# Reshaping a nanobody against a bacterial M15A peptidase domain protein

The target is a bacterial Peptidase M15A C-terminal domain-containing protein: MILKEGVRTLGVSRELIIAFIIVNEVFRYFDYQFVVTSITDSKHSYKSLHYSGNAFDLRTRHIKDSKIIETIVNVIKERLGKDYDVVLEPDHIHIEYQPVF

The starting binder is a nanobody: DVQLVESGGGLVQAGGSLGLSCAASGTTSRNLAMGWYRQAPGKQREMVATSKAFGVTKYADSAKGRFTISRDNAKNTVYLQMNSLKPEDTAVYYCNYQRINGDSGSEDYWGQGTQVTVSS

The site is mostly helical. Target Val26, Tyr29, Phe30, Ile68 and Val75 offer hydrophobic surface, alongside charged Asp31, Asp65 and Lys67. Numbering runs sequentially along each chain, not by an antibody scheme.

All structures and outcomes here come from computer modelling, so they are plausible predictions that await measurement. Each candidate is built on the best design so far, called the parent, and every replacement is in the binder.

## Arg30 to Ile, Ile100 to Arg

Q: What happens when CDR1 and CDR3 trade an arginine and an isoleucine?

A: The swap is predicted to destabilize the complex greatly. In the parent, Arg30 forms a salt bridge with target Asp31, and Ile100 rests against target Phe30 and Ile68. Removing a charge pair and placing a charge on hydrophobic surface could both be costly, but the candidate cannot be placed reliably.

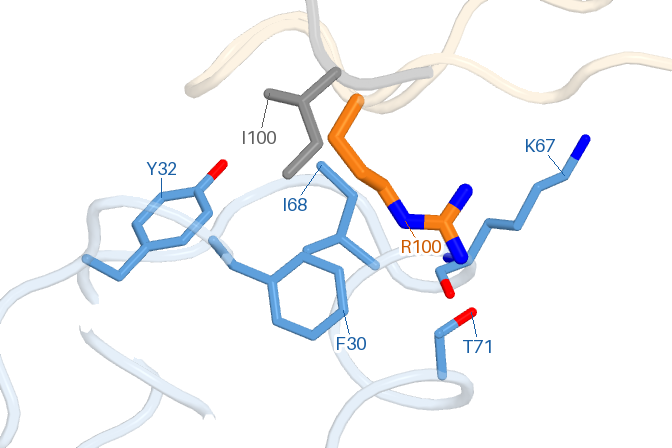
Ile100 to Arg, overlaid on the parent's pose near target Phe30 and Ile68, with the old side chain gray, the new one orange and target residues blue. Dashes in these pictures mark polar contacts in a single prediction; the text counts only contacts that most of the models share.

## Phe54 to Lys, Ile100 to Met

Q: How do lysine in CDR2 and methionine in CDR3 fare?

A: This candidate is predicted to bind far worse. Its position is uncertain, but the parent's Phe54 nestles among target Val26, Tyr29, Val75 and Arg79. Lysine probably suits neither the hydrophobic residues nor the arginine, though methionine may share the blame.

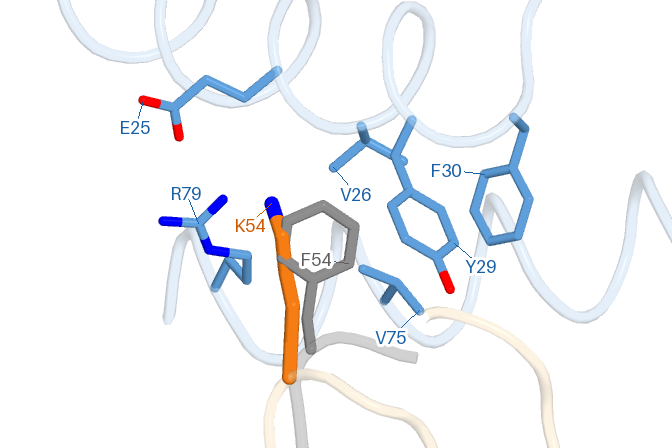
Phe54 to Lys, overlaid on the parent's pose near target Val26, Tyr29, Val75 and Arg79.

## Arg30 to Lys, Ser106 to Phe

Q: What about a different cation in CDR1 and a ring in CDR3?

A: Together they are expected to hurt badly, and no dependable binding geometry emerges. Phenylalanine cannot reproduce the side-chain hydrogen bond from Ser106 to target Asp65, which is one possible cause.

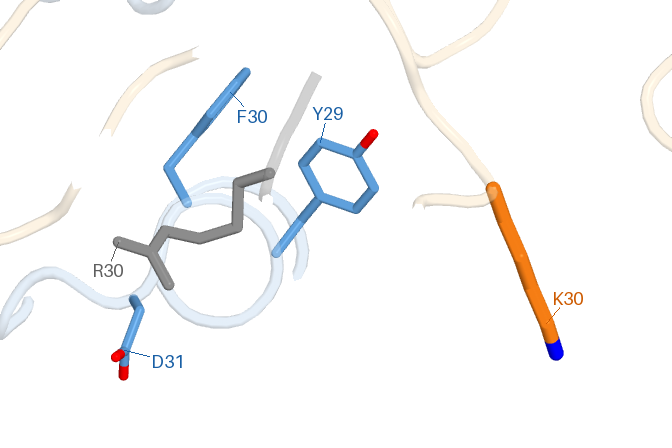
Arg30 to Lys, overlaid on the parent's pose beside target Tyr29, Phe30 and Asp31.

## Ala53 to Pro

Q: What does a proline do in CDR2?

A: It is predicted to stabilize the complex, and this candidate becomes the parent. Proline touches target Tyr29 and Phe30 just as alanine does. Its ring restricts the backbone, so it may hold the loop in a shape that fits.

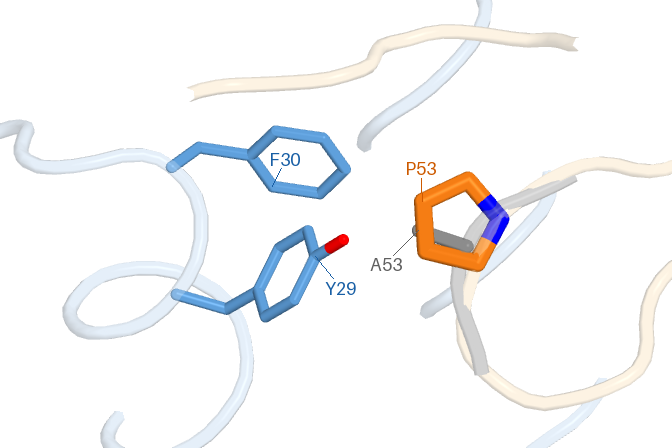
Ala53 to Pro beside target Tyr29 and Phe30.

## Arg30 to Lys, Lys52 to Leu

Q: How does lysine in CDR1 combine with leucine in CDR2?

A: The pair is predicted to strengthen binding, and both are carried forward. In this parent, Arg30 hydrogen-bonds to the backbone of target Phe30. Lys30 instead lies against target Tyr29, bonds to its backbone and pairs with target Asp31. Leu52 keeps the contact with target Thr71 and adds Val75, a natural partner for a hydrophobic side chain.

Elsewhere, binder Asn31 gains a backbone hydrogen bond to target Tyr29, while binder Ile100 loses target Ile68. Neither replacement can claim the credit alone.

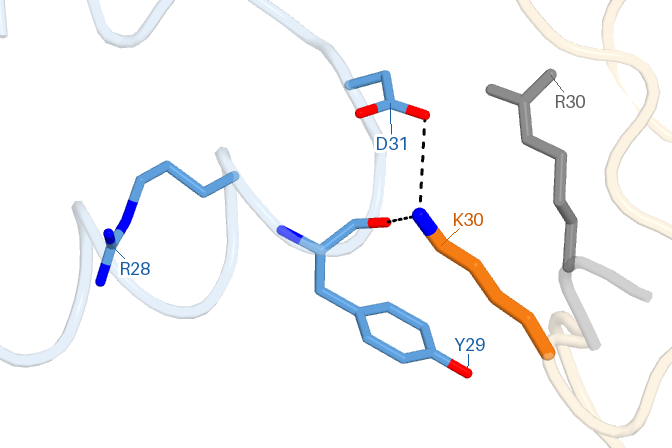
Arg30 to Lys near target Tyr29 and Asp31, with the old binder overlaid on the new pose.

## Leu32 to Met, Lys58 to Leu

Q: Do methionine in CDR1 and one less charge in CDR2 matter?

A: They are predicted to be neutral, so the parent stays. Met32 covers the same target residues as leucine (Phe30, Lys67, Ile68 and Thr71), and Leu58 still meets target Asn74. Binder Pro53 slips off target Phe30 with no evident net cost.

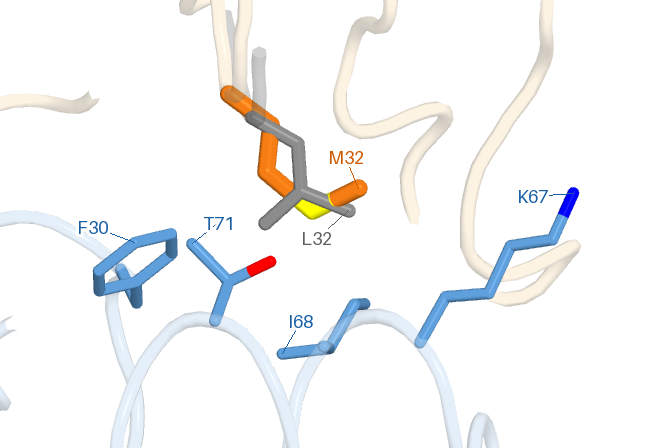
Leu32 to Met among target Phe30, Lys67, Ile68 and Thr71.

## Phe54 to Ile, Ser106 to Ile

Q: What comes of putting isoleucine in both CDR2 and CDR3?

A: This is predicted to weaken binding sharply. Ile54 retains target Glu25, Val26 and Tyr29 but loses Val75 and Arg79, suggesting that it is too small to span the patch. Ile106 gains contact with target Lys67 and Ile68, yet keeps only the backbone hydrogen bond to Asp65. Binder Leu32 and Leu52 also lose contacts, and either replacement could be responsible.

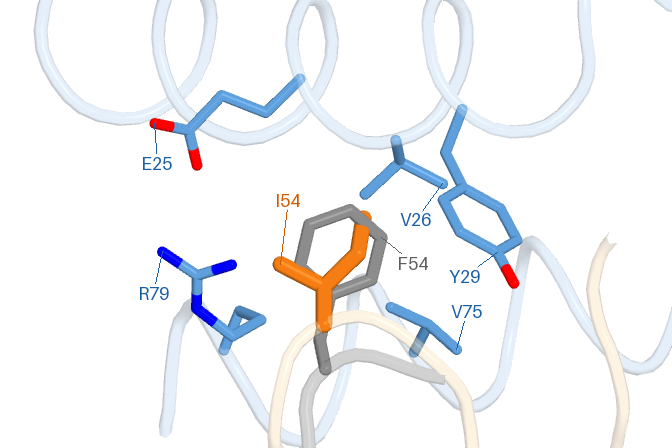
Phe54 to Ile with target Val26, Tyr29, Val75 and Arg79.

## Leu52 to Tyr

Q: How does an aromatic ring suit this CDR2 position?

A: Tyrosine is predicted to be deleterious. It keeps target Thr71 but loses Val75, so the more compact leucine probably fits this helix surface better.

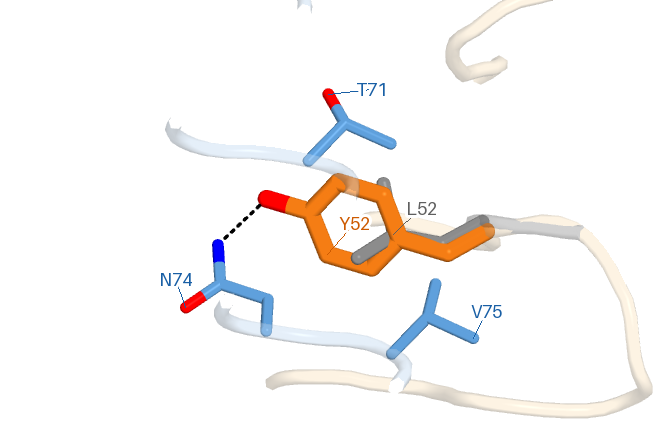
Leu52 to Tyr beside target Thr71, Asn74 and Val75.

## Asn31 to Phe, Gly105 to Arg

Q: What do larger side chains in CDR1 and CDR3 bring?

A: The candidate is predicted to bind better and takes over as parent. Phe31 preserves the backbone hydrogen bond to target Tyr29. Where glycine only grazes the target, Arg105 reaches the backbone of target Lys64 with a hydrogen bond. Binder Ile100 also regains target Ile68, and binder Ser106 settles against target Lys67. The gain could stem from either replacement.

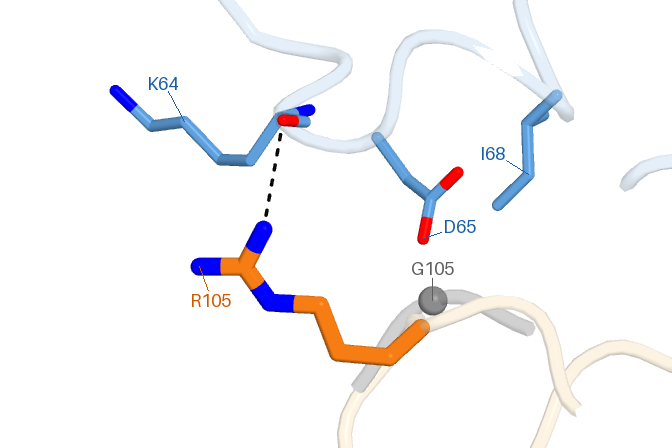
Gly105 to Arg near target Lys64, Asp65 and Ile68.

## Arg105 to Glu, Asp108 to Glu

Q: How does CDR3 respond to two glutamates?

A: Predicted binding hardly changes, and neither is kept. Glu105 gives up the hydrogen bond to target Lys64, while Glu108 maintains aspartate's salt bridge with target Lys67. Either acid seems able to reach that lysine.

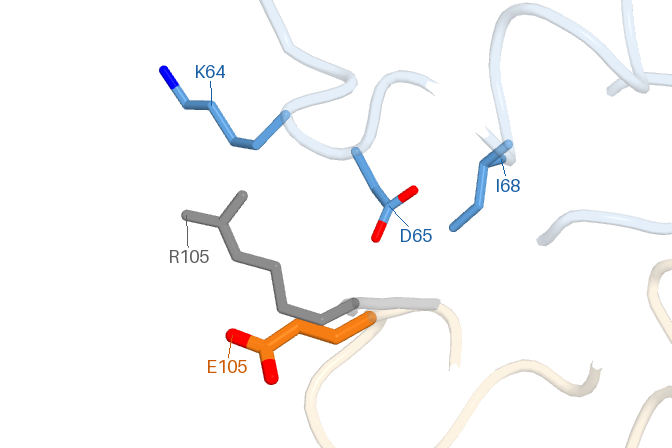
Arg105 to Glu near target Lys64, Asp65 and Ile68.

## Ser104 to Lys, Asp108 to Glu

Q: What if Glu108 comes with a lysine in the same loop?

A: The combination is expected neither to help nor to hurt. Ser104 scarcely meets the target, whereas Lys104 bonds to the backbone of target Asp31 and leans on Tyr32. Glu108 again pairs with target Lys67. The extra contacts bring no clear advantage, and the parent stands.

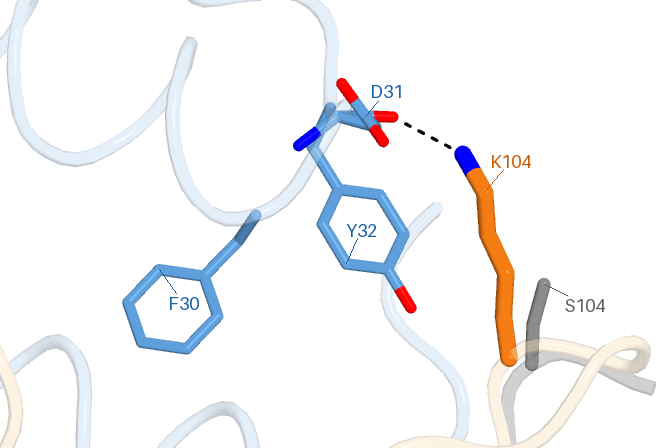
Ser104 to Lys beside target Phe30, Asp31 and Tyr32.

## Ala33 to Gly, Pro53 to Ala

Q: What follows from glycine in CDR1 and a return to alanine in CDR2?

A: The pair is predicted to destabilize the complex. Position 33 has no consistent target contact either way, and Ala53 still touches target Tyr29 and Phe30. Both changes allow more backbone motion, which may explain why binder Lys30, Leu32 and Leu52 lose their respective links to target Asp31, Lys67 and Val75.

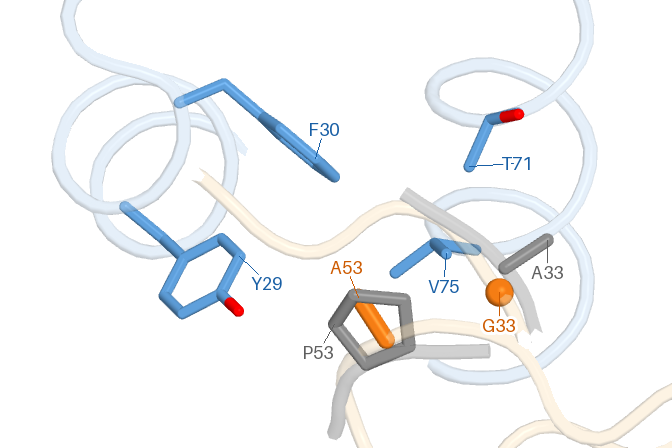
Pro53 to Ala and Ala33 to Gly with target Tyr29, Phe30, Thr71 and Val75.

## Ser104 to Lys

Q: What does this CDR3 lysine do alone?

A: It is predicted to be neutral and is not retained. It again engages target Asp31 and Tyr32, but binder Lys30 loses its salt bridge and binder Lys58 its packing against target Asn74. Gains and losses may cancel.

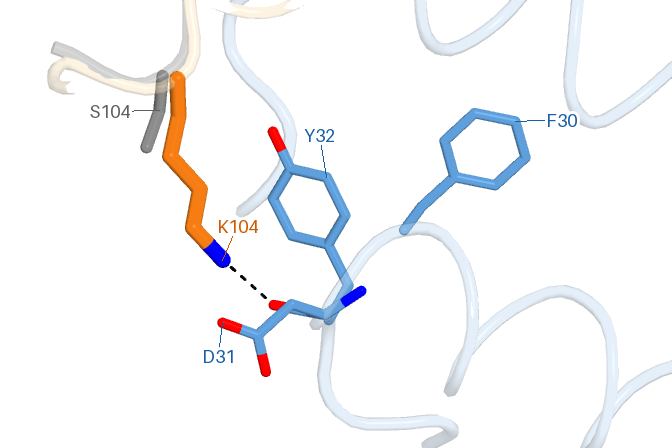
Ser104 to Lys alone, near target Asp31 and Tyr32.

## Ser104 to Lys, Arg105 to Glu

Q: And with an opposite charge next door?

A: The candidate is predicted to bind about as well as the parent, which stays. Lys104 picks up target Asp31 and Tyr32 as Glu105 lets go of target Lys64. This stretch of CDR3 appears tolerant.

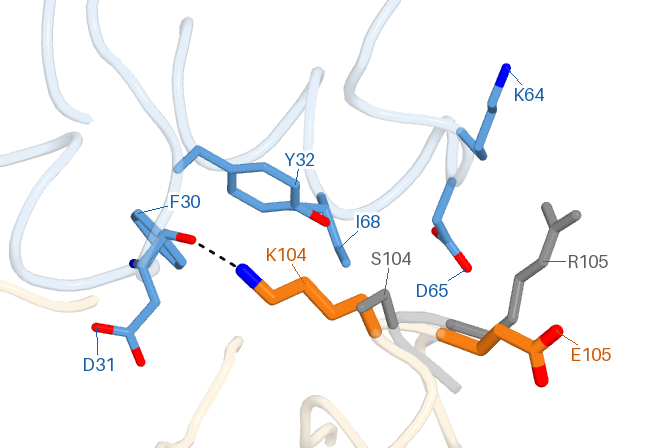
Ser104 to Lys and Arg105 to Glu with target Asp31, Tyr32, Lys64 and Asp65.

## Ile100 to Val

Q: Does trimming a carbon from this CDR3 residue matter?

A: It is expected to make little difference, so isoleucine remains. Valine, also branched and hydrophobic, still reaches target Phe30 and Ile68, although binder Pro53 loses touch with that phenylalanine.

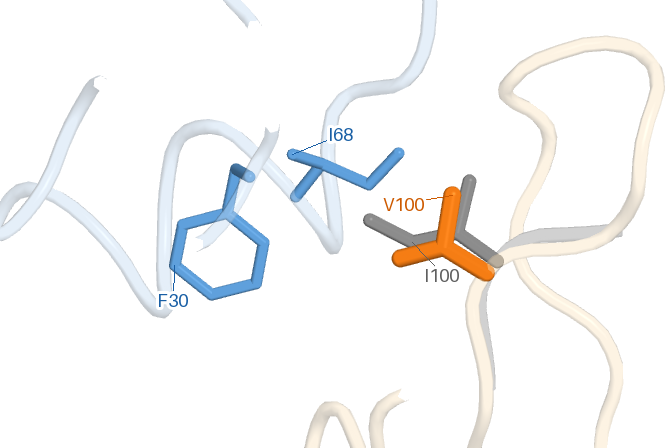
Ile100 to Val against target Phe30 and Ile68.

## Arg105 to Glu

Q: What does this CDR3 charge reversal do by itself?

A: Predicted stability is about the same, and the parent is unchanged. Glu105 loses the hydrogen bond to target Lys64 and merely brushes Asp65 and Ile68. That bond is therefore unlikely to explain the earlier gain from Phe31 and Arg105.

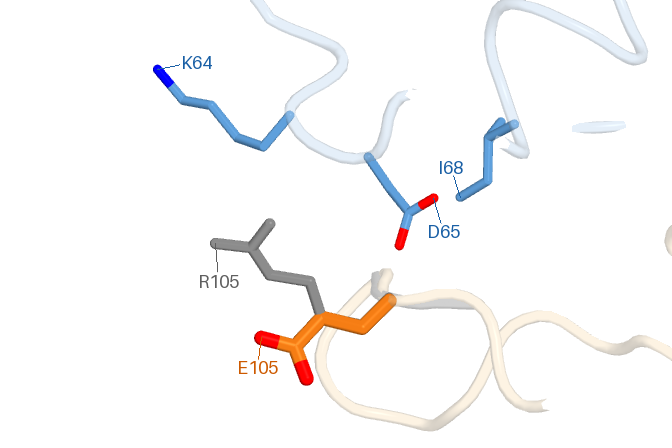
Arg105 to Glu alone, beside target Lys64, Asp65 and Ile68.

## Pro53 to Phe, Gln98 to Trp

Q: How do large aromatics fare in CDR2 and CDR3?

A: They are predicted to be strongly deleterious. Phe53 adds target Val26, Thr71 and Val75 to proline's contacts, and Trp98 presses on target Lys67, Ile68 and Thr71, where glutamine hardly reaches. However, binder Lys30 loses its salt bridge, Phe31 its backbone hydrogen bond and Leu32 its contact with target Lys67. The added bulk may displace CDR1.

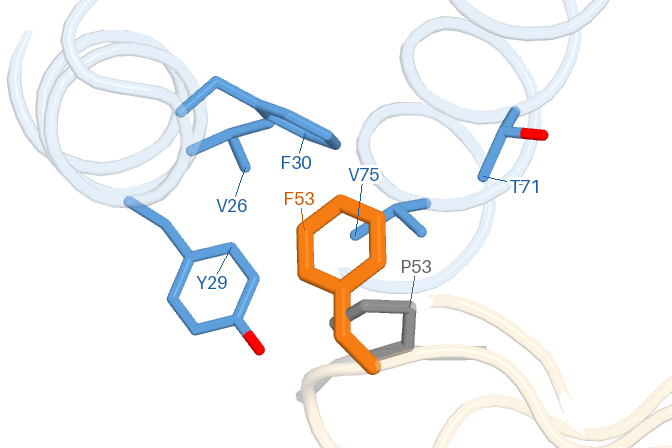
Pro53 to Phe among target Val26, Tyr29, Phe30, Thr71 and Val75.

## What this target wants

The best design overall is: DVQLVESGGGLVQAGGSLGLSCAASGTTSKFLAMGWYRQAPGKQREMVATSLPFGVTKYADSAKGRFTISRDNAKNTVYLQMNSLKPEDTAVYYCNYQRINGDSRSEDYWGQGTQVTVSS

It carries Arg30 to Lys, Asn31 to Phe, Lys52 to Leu, Ala53 to Pro and Gly105 to Arg, and is predicted to bind far better than the start.

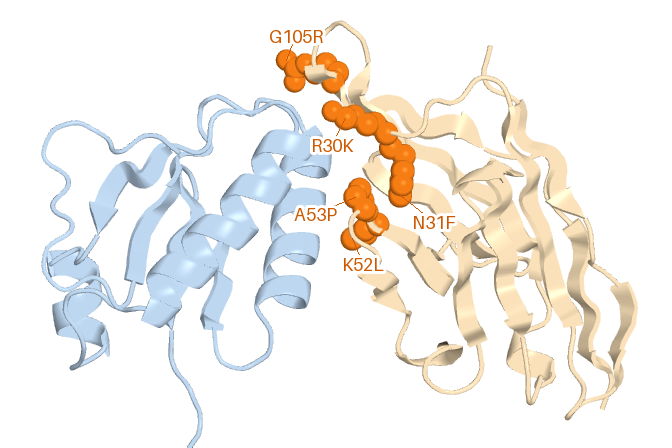
The final complex, with the target pale blue, the binder pale orange and side chains that differ from the start as orange spheres.

The predictions favor a hydrophobic center. In CDR2, that means Leu52 against target Val75, a rigid Pro53 against target Tyr29 and Phe30, and an aromatic Phe54 spanning target Val26, Tyr29, Val75 and Arg79. Binder positions 32 and 100 cover target Phe30 and Ile68 with moderately sized hydrophobic side chains and tolerate conservative replacements.

Around that center, they favor polar partners: binder Lys30 for target Asp31, binder Ser106 for target Asp65, and an acid at binder position 108 for target Lys67. Binder positions 104 and 105 accept the charged replacements tried.

They disfavor tyrosine at 52. On the less certain evidence of paired replacements, they also disfavor losing Phe54 or Ser106, putting charge into the hydrophobic center, loosening the backbone at 33 and 53, and crowding 53 and 98 with large rings.